# Nanobody mutations at the surface of a bacterial TPR protein

The target is a bacterial tetratricopeptide TPR_2 repeat protein.

Target sequence: MKGYRGVFSKMGENLLERYVEDLLKELQEKPNDVDLMMKLGVAYVRLKKIEEARNIYKKLKELDPHKAKELLDMIYEL

Starting nanobody, numbered sequentially along the chain: QLQLVESGGGLVQPGGSLRLSCEASGSTIIPSTMAWYRQAPGKQRELVAWIAKPGEPNYADSVKGRFTISRDNAKNTVYLQMNSLRPEDTAIYYCAAITLGNYGLIVHWGKGTPVTVSS

A model of the two together, with the target as the first chain:
Amino acid sequence: MKGYRGVFSKMGENLLERYVEDLLKELQEKPNDVDLMMKLGVAYVRLKKIEEARNIYKKLKELDPHKAKELLDMIYEL
Amino acid sequence: QLQLVESGGGLVQPGGSLRLSCEASGSTIIPSTMAWYRQAPGKQRELVAWIAKPGEPNYADSVKGRFTISRDNAKNTVYLQMNSLRPEDTAIYYCAAITLGNYGLIVHWGKGTPVTVSS
């Protein structure tokens, strides 16, 4: 009985979109900050923006392969 | 597990003021973003104000200049100061927060606090 996760995706989506906007601003100041990249990737997964999450994964893999694997695992679970 | 409890709602006349509070408890995690939503009768819940970092408040156009969001991380609390209240501000006001957990982002919701602006 775990099929309700898609239903919950609409609640708070506009807040999550503002969160992404804030992370993108921070990343402009710190373009190689792996913690910011991970937060952004996870936010994209939560918003079901999988192509954007994969783009983050590709960048993150070059900087921190362990965090990149964590993000990739989250992408697969969608 | 993080719980959000709103307070400060009530009945107020047009032009009046109210200060809403939302305390996050049940966890030591300080949320990345805290926000206020509202839902008027028969309408969709709408985002009113949010604060991603202390000192960076953001607002819906309908409340700019009248509402002020702030947060106190030591108390894990977010506030909404509502001035120059109008009848169209009548709604249930909900606190929301974003945390990063072990398995992704979680959006937390309070139960809401009612605000009525009426003569």
């Amino acid at each position: 009985m775990k099929g309700y996760r898609g239903v919950f995706s609409k609640m708070g989506e506009n807040l999550l979109e503002r969160y992404v906007e804030d992370l993108l601003k921070e990343l402009q100041e710190k373009p190689n900050d792996v913690d910011l990249m991970m937060k952004l990737g996870v936010a994209y997964v939560r918003l079901k923006k999988i192509e954007e999450a994969r783009n983050i994964y590709k960048k993150l893999k070059e900087l921190d392969p362990h965090k990149a694997k964590e993000l990739l695992d989250m992408i697969y679970e969608l | 597990q993080l719980q959000l409890v709103e307070s400060g709602g009530g009945l107020v006349q047009p032009g009046g003021s109210l200060r809403l509070s939302c305390e996050a408890s049940g966890s030591t995690i300080i949320p990345s973003t805290m926000a206020w939503y509202r839902q008027a009768p028969g309408k969709q819940r709408e985002l009113v104000a949010w604060i991603a970092k202390p000192g960076e408040p953001n607002y819906a156009d309908s409340v700019k200049g009248r509402f002020t969001i702030s947060r106190d991380n030591a108390k894990n609390t977010v506030y909404l100061q509502m001035n120059s209240l109008r009848p169209e501000d009548t709604a249930i006001y909900y606190c929301a927060a974003i945390t990063l957990g072990n398995y992704g982002l979680i959006v937390h919701w309070g139960k809401g606090t009612p605000v009525t602006v009426s003569s």

Every structure and binding outcome described here is a computational prediction, not a measurement.

## CDR2 and CDR3 of the binder

E56R+Y103L gives a predicted gain over the starting design and becomes the parent. In CDR2, Glu56 has no stable partner, whereas Arg56 forms a salt bridge with target Glu29. In CDR3, Tyr103 only grazes target Met74, and Leu103 makes no lasting contact. The new charge pair is a plausible explanation, but the two mutations cannot be judged separately.

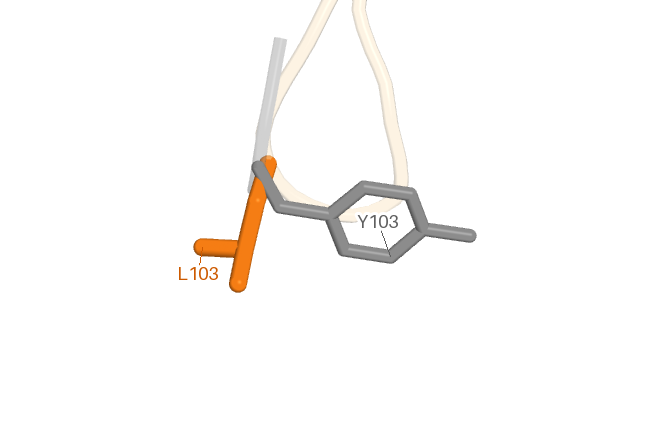
Y103L, with the old side chain in gray and the new one in orange; target residues, blue in the close-ups, are too distant to appear here. In every panel, a dashed line is a polar contact in that particular model; some don't hold up in repeat predictions, and the text doesn't count them.

L105D is predicted to be deleterious. The binder's Leu105 nestles among target Leu16, Tyr19, Val42 and Ala43. With aspartate there, the complex cannot be modelled reliably, so the new contacts are unknown. A short, charged side chain is probably a poor substitute on such a nonpolar patch.

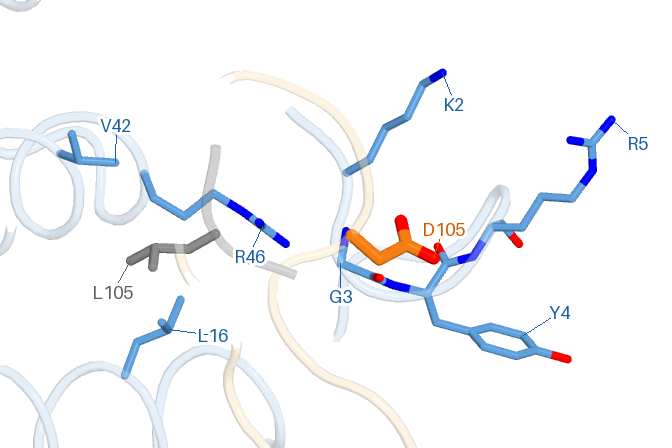
L105D overlaid on the parent's pose, with target residues including Leu16, Val42 and Arg46.

## CDR1 position 32 and CDR2 position 58

S32E brings a large predicted gain and is carried forward. The binder's Ser32 simply rests against target Tyr19. Glutamate keeps that packing, hydrogen-bonds to the tyrosine, and reaches target Lys39 for both packing and a salt bridge. These additions apparently outweigh some costs: binder Lys53 loses its salt bridge with target Glu26, and binder Lys53 and Arg56 now sit near the like charges of target Lys39 and Lys25, respectively.

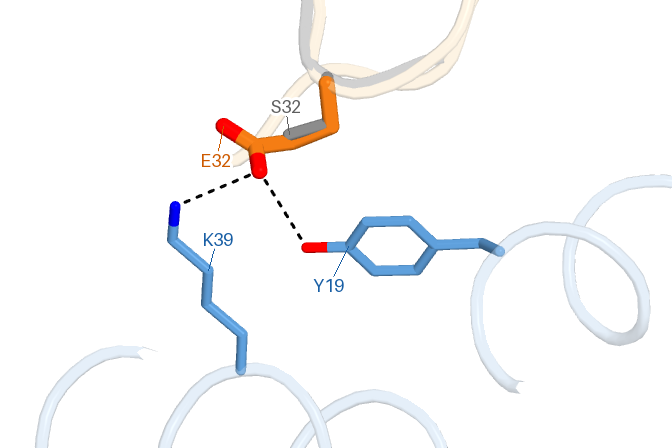
S32E beside target Tyr19 and Lys39.

With N58W, the candidate is expected to be a much weaker binder than the parent. Binder Asn58 only brushes target Asp22, while the tryptophan lies against target Arg18, and binder Trp50 picks up a contact with Asp22. The added packing does not explain the loss, though the bulky ring may be hard to accommodate on this charged stretch of helix.

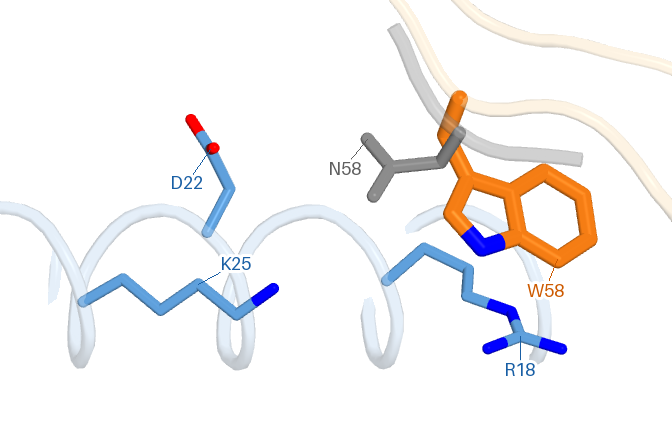
N58W with target Arg18, Asp22 and Lys25.

E32D makes a poorer predicted binder. Aspartate retains the hydrogen bond to target Tyr19 and the salt bridge with target Lys39, but no longer packs against the lysine, and several framework contacts rearrange. Since the charge is unchanged, glutamate's extra methylene seems to matter for reach and packing.

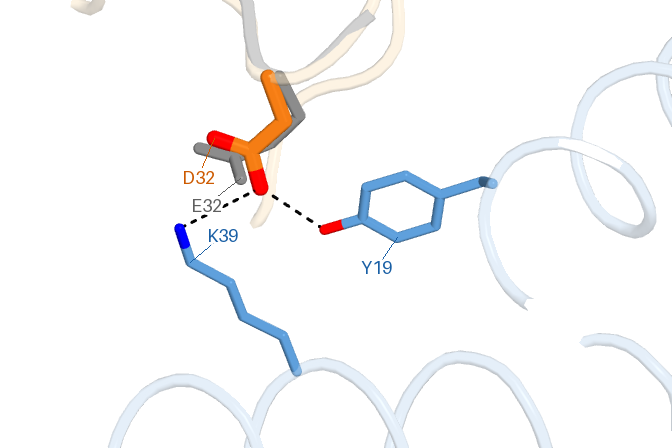
E32D next to target Tyr19 and Lys39.

## The far ends of CDR2 and CDR3

R56Y+N58Y+V107L comes out as a large predicted loss. Binder Tyr56 removes the positive charge near target Lys25 but finds no partner, while Tyr58 hydrogen-bonds to target Asp22. In CDR3, Leu107 keeps valine's contact with target Gly12 but trades target Leu16 for Phe8, and binder Ile98 loses target Tyr19. No single mutation can be blamed, although an aromatic residue at position 58 again accompanies a large drop.

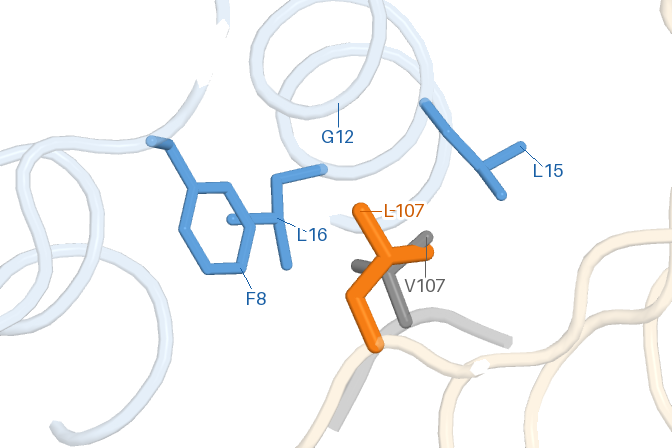
V107L among target Phe8, Gly12, Leu15 and Leu16.

G104Q is predicted to be beneficial and joins the parent. Neither glycine nor glutamine at this CDR3 position holds a contact with the target, but the neighbouring Leu103 now packs against target Met38 and Met74. The effect may be indirect: replacing a flexible glycine could favor a loop shape that presents the leucine to those methionines.

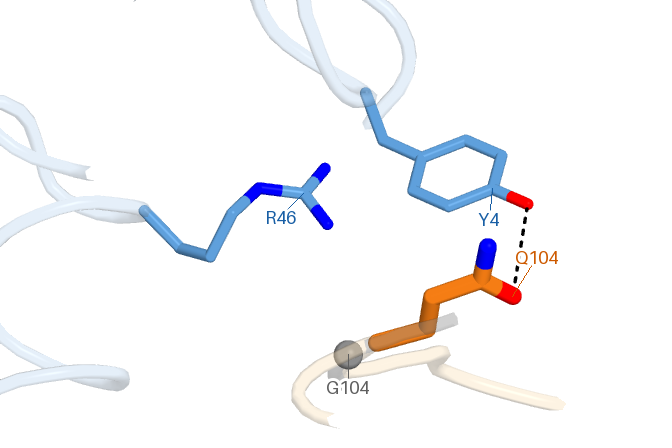
G104Q with target Tyr4 and Arg46.

## Around target Leu15, Leu16 and Tyr19

E32N results in a predicted loss. Asparagine still leans on target Tyr19, but it loses the hydrogen bond to that residue, along with the packing and salt bridge at target Lys39. Taken with the serine and aspartate variants, this suggests that binder position 32 benefits from both negative charge and length.

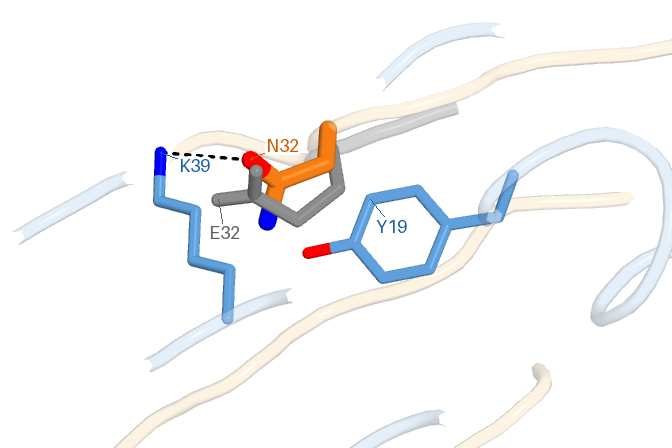
E32N alongside target Tyr19 and Lys39.

The T33S+I98L+Q104L candidate is expected to be a weaker binder. Binder position 33 only skims the target with either residue, and position 104 still has no partner. The clearest difference is in CDR3, where Ile98 touches target Leu15, Leu16 and Tyr19 but Leu98 misses Leu15. Binder Tyr37 and Val107 also lose their packing on target Leu15 and Leu16, respectively, so the hydrophobic centre may be looser.

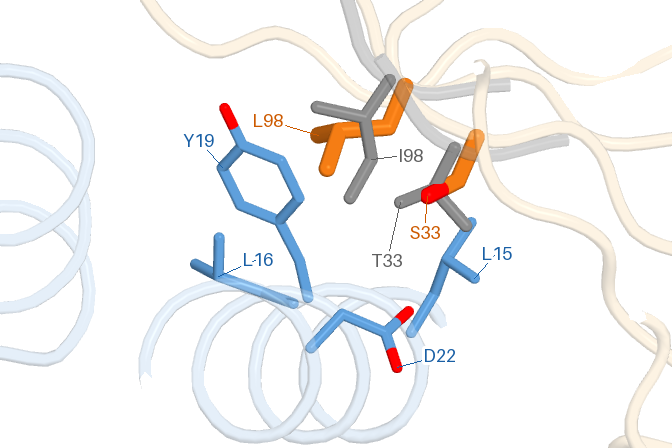
I98L and T33S with target Leu15, Leu16, Tyr19 and Asp22.

I98M on its own is predicted to be deleterious. Like leucine, methionine keeps target Leu16 and Tyr19 but gives up Leu15. The same contacts from binder Tyr37 and Val107 disappear, as does the packing of binder Leu105 against target Arg46. Hydrophobicity alone seems insufficient here, and isoleucine's branch near the backbone probably provides the better fit.

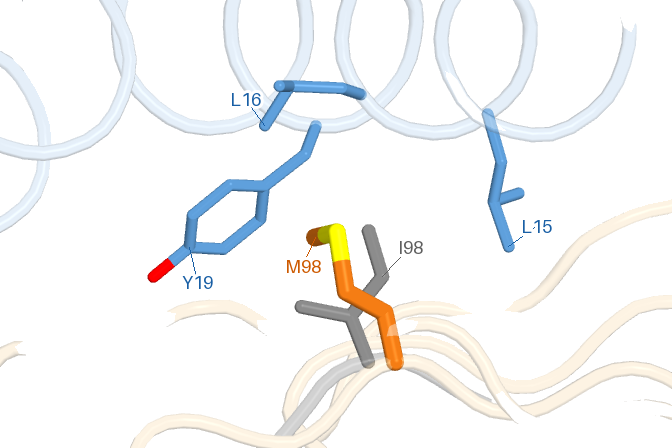
I98M facing target Leu15, Leu16 and Tyr19.

## The patch around binder position 105

A97F+L105D yields a far poorer predicted binder, and the pose shifts. In the parent, Leu105 packs against target Leu16, Tyr19, Val42, Ala43 and Arg46, and its backbone hydrogen-bonds to that arginine. Asp105 keeps none of this, and binder Phe97 loses alanine's faint contact with target Leu15. The earlier L105D result makes aspartate a likely contributor, though phenylalanine may add to the damage.

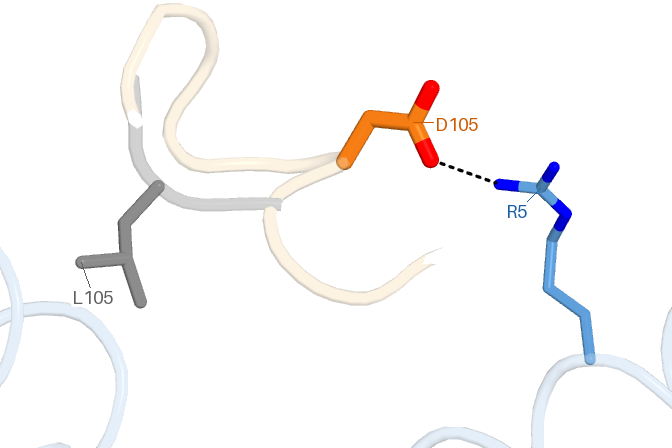
L105D near target Arg5, with the parent binder overlaid on the new pose.

For R56N+L105V, the outcome is a predicted loss. Binder Val105 still meets target Leu16, Val42 and Arg46, but lacks leucine's contacts with Tyr19 and Ala43 and the backbone hydrogen bond. Binder Asn56 drops arginine's marginal contacts, while Lys53 regains its salt bridge with target Glu26. Valine may be too short to fill the patch, although its effect is not isolated.

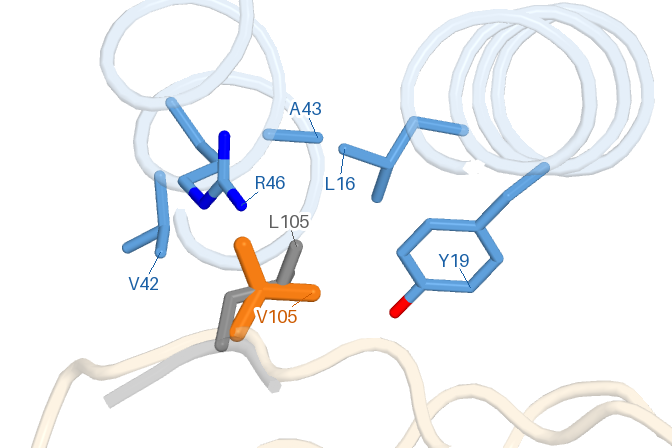
L105V with target Leu16, Tyr19, Val42, Ala43 and Arg46.

## The CDR2 edge and the base of CDR3

P54T+R56Y+Q104E is expected to be a stronger binder and becomes the parent. Binder Thr54 packs against target Glu26 and Tyr56 against target Lys25, where proline and arginine made only glancing contact. Binder Glu104, like glutamine, has no steady partner. Elsewhere, binder Thr33 gains packing on target Tyr19 and a hydrogen bond to Asp22, and binder Leu105 reaches target Phe8, while Ala35 and Val107 of the binder lose some packing.

A closer fit along this charged helix may explain the gain, but the credit belongs to the set. R56Y also appeared in a much poorer candidate, so it is not a reliable improvement in every combination.

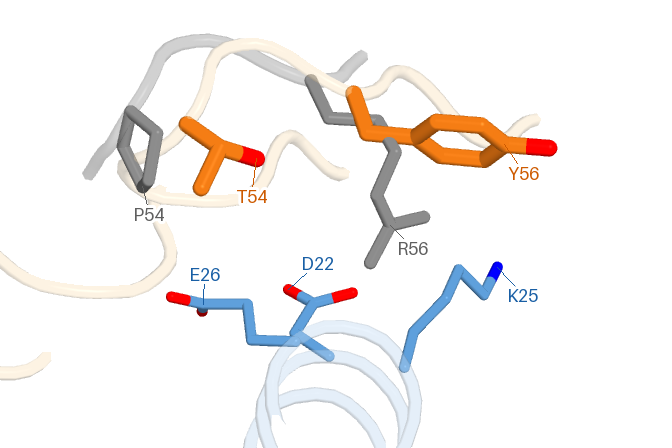
R56Y and P54T along target Asp22, Lys25 and Glu26.

A96V+A97Y is predicted to be deleterious. Both alanines, at the base of CDR3, lie at the fringe of target Leu15. Val96 packs against it, while Tyr97 makes no stable contact. Binder Thr33 and Ala35 also gain contact with that leucine, but Thr33 loses target Tyr19 and its hydrogen bond to Asp22. The extra packing apparently does not repay what is disturbed.

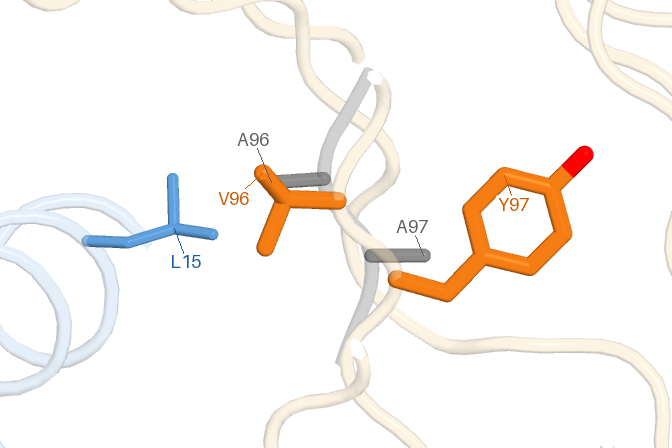
A96V and A97Y near target Leu15.

## The CDR3 tip and target Met38 and Met74

A52K+L103I+E104V produces a poorer predicted binder. Binder Lys52 keeps alanine's contact with target Asp22 and adds a salt bridge to Glu26, but binder Thr54 loses that glutamate, and Thr33 loses target Tyr19 and Asp22. In CDR3, Leu103 spans target Met38, Glu70 and Met74, whereas Ile103 retains only Met74, and position 104 remains unengaged. The new salt bridge seems too little to offset these losses.

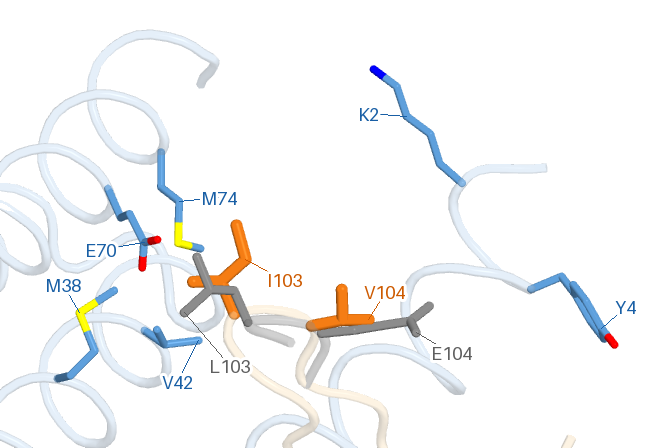
L103I and E104V with target residues including Met38, Val42, Glu70 and Met74.

I98Q+L103E leads to a large predicted loss. In the parent, Ile98 covers target Leu15, Leu16 and Tyr19, and Leu103 lies against target Met38, Glu70 and Met74. The candidate has no trustworthy binding arrangement, so any explanation rests on chemistry. Both mutations put polar groups on largely nonpolar surfaces, and binder Glu103 might also repel target Glu70.

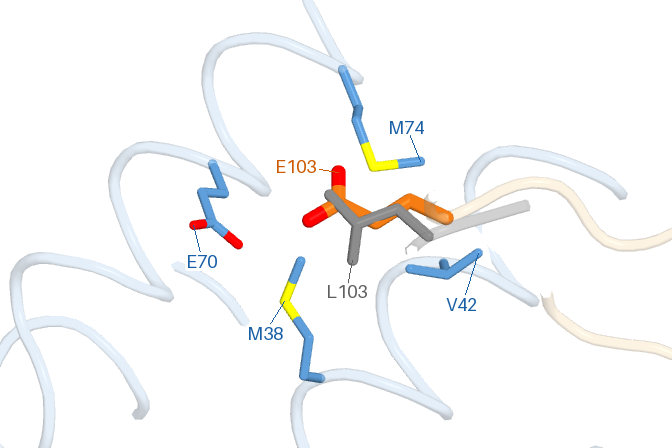
L103E with target Met38, Val42, Glu70 and Met74.

## The whole interface

The best design carries S32E+P54T+E56Y+Y103L+G104E relative to the start. It is a far better predicted binder than the starting nanobody, and its interface is modelled with confidence.

Its sequence: QLQLVESGGGLVQPGGSLRLSCEASGSTIIPETMAWYRQAPGKQRELVAWIAKTGYPNYADSVKGRFTISRDNAKNTVYLQMNSLRPEDTAIYYCAAITLGNLELIVHWGKGTPVTVSS

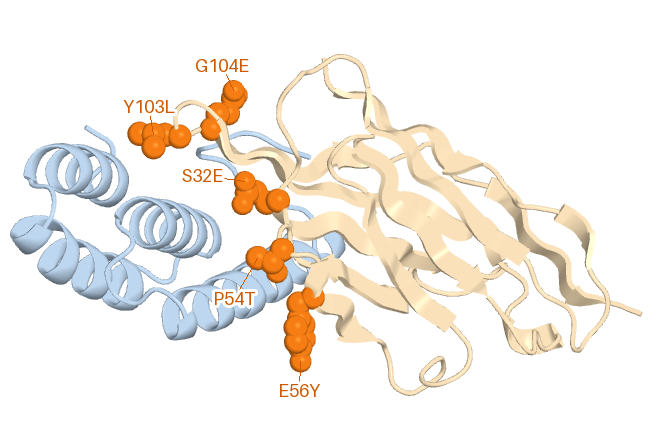
The complete complex, with the target in pale blue, the binder in pale orange and the side chains that differ from the start as orange spheres.

The predictions favor a binder whose CDR3 covers the target's hydrophobic surface with well-matched aliphatic side chains. That means isoleucine at 98 against target Leu15, Leu16 and Tyr19, and leucine at 105 in the patch around target Val42 and Ala43. Leucine at 103 appears to suit target Met38 and Met74, though it is only varied in combinations. The binder's framework completes this surface, with Tyr37 on target Met11, Asn14 and Leu15, and Trp109 on target Met11.

Among the polar contacts, the clearest preference is glutamate at binder position 32, which engages target Tyr19 and Lys39 together. Binder Thr54, Tyr56 and Glu104 are favored as a group, and glutamine outranks glycine at 104 without any steady contact of its own.

The predictions argue against aspartate at binder position 105, methionine at 98 and shorter side chains at 32. Aromatic residues at 58 fare badly too. With less certainty, because they come only in combinations, valine at 105, bulky residues at 96 and 97, and polar residues at 98 and 103 are also best avoided.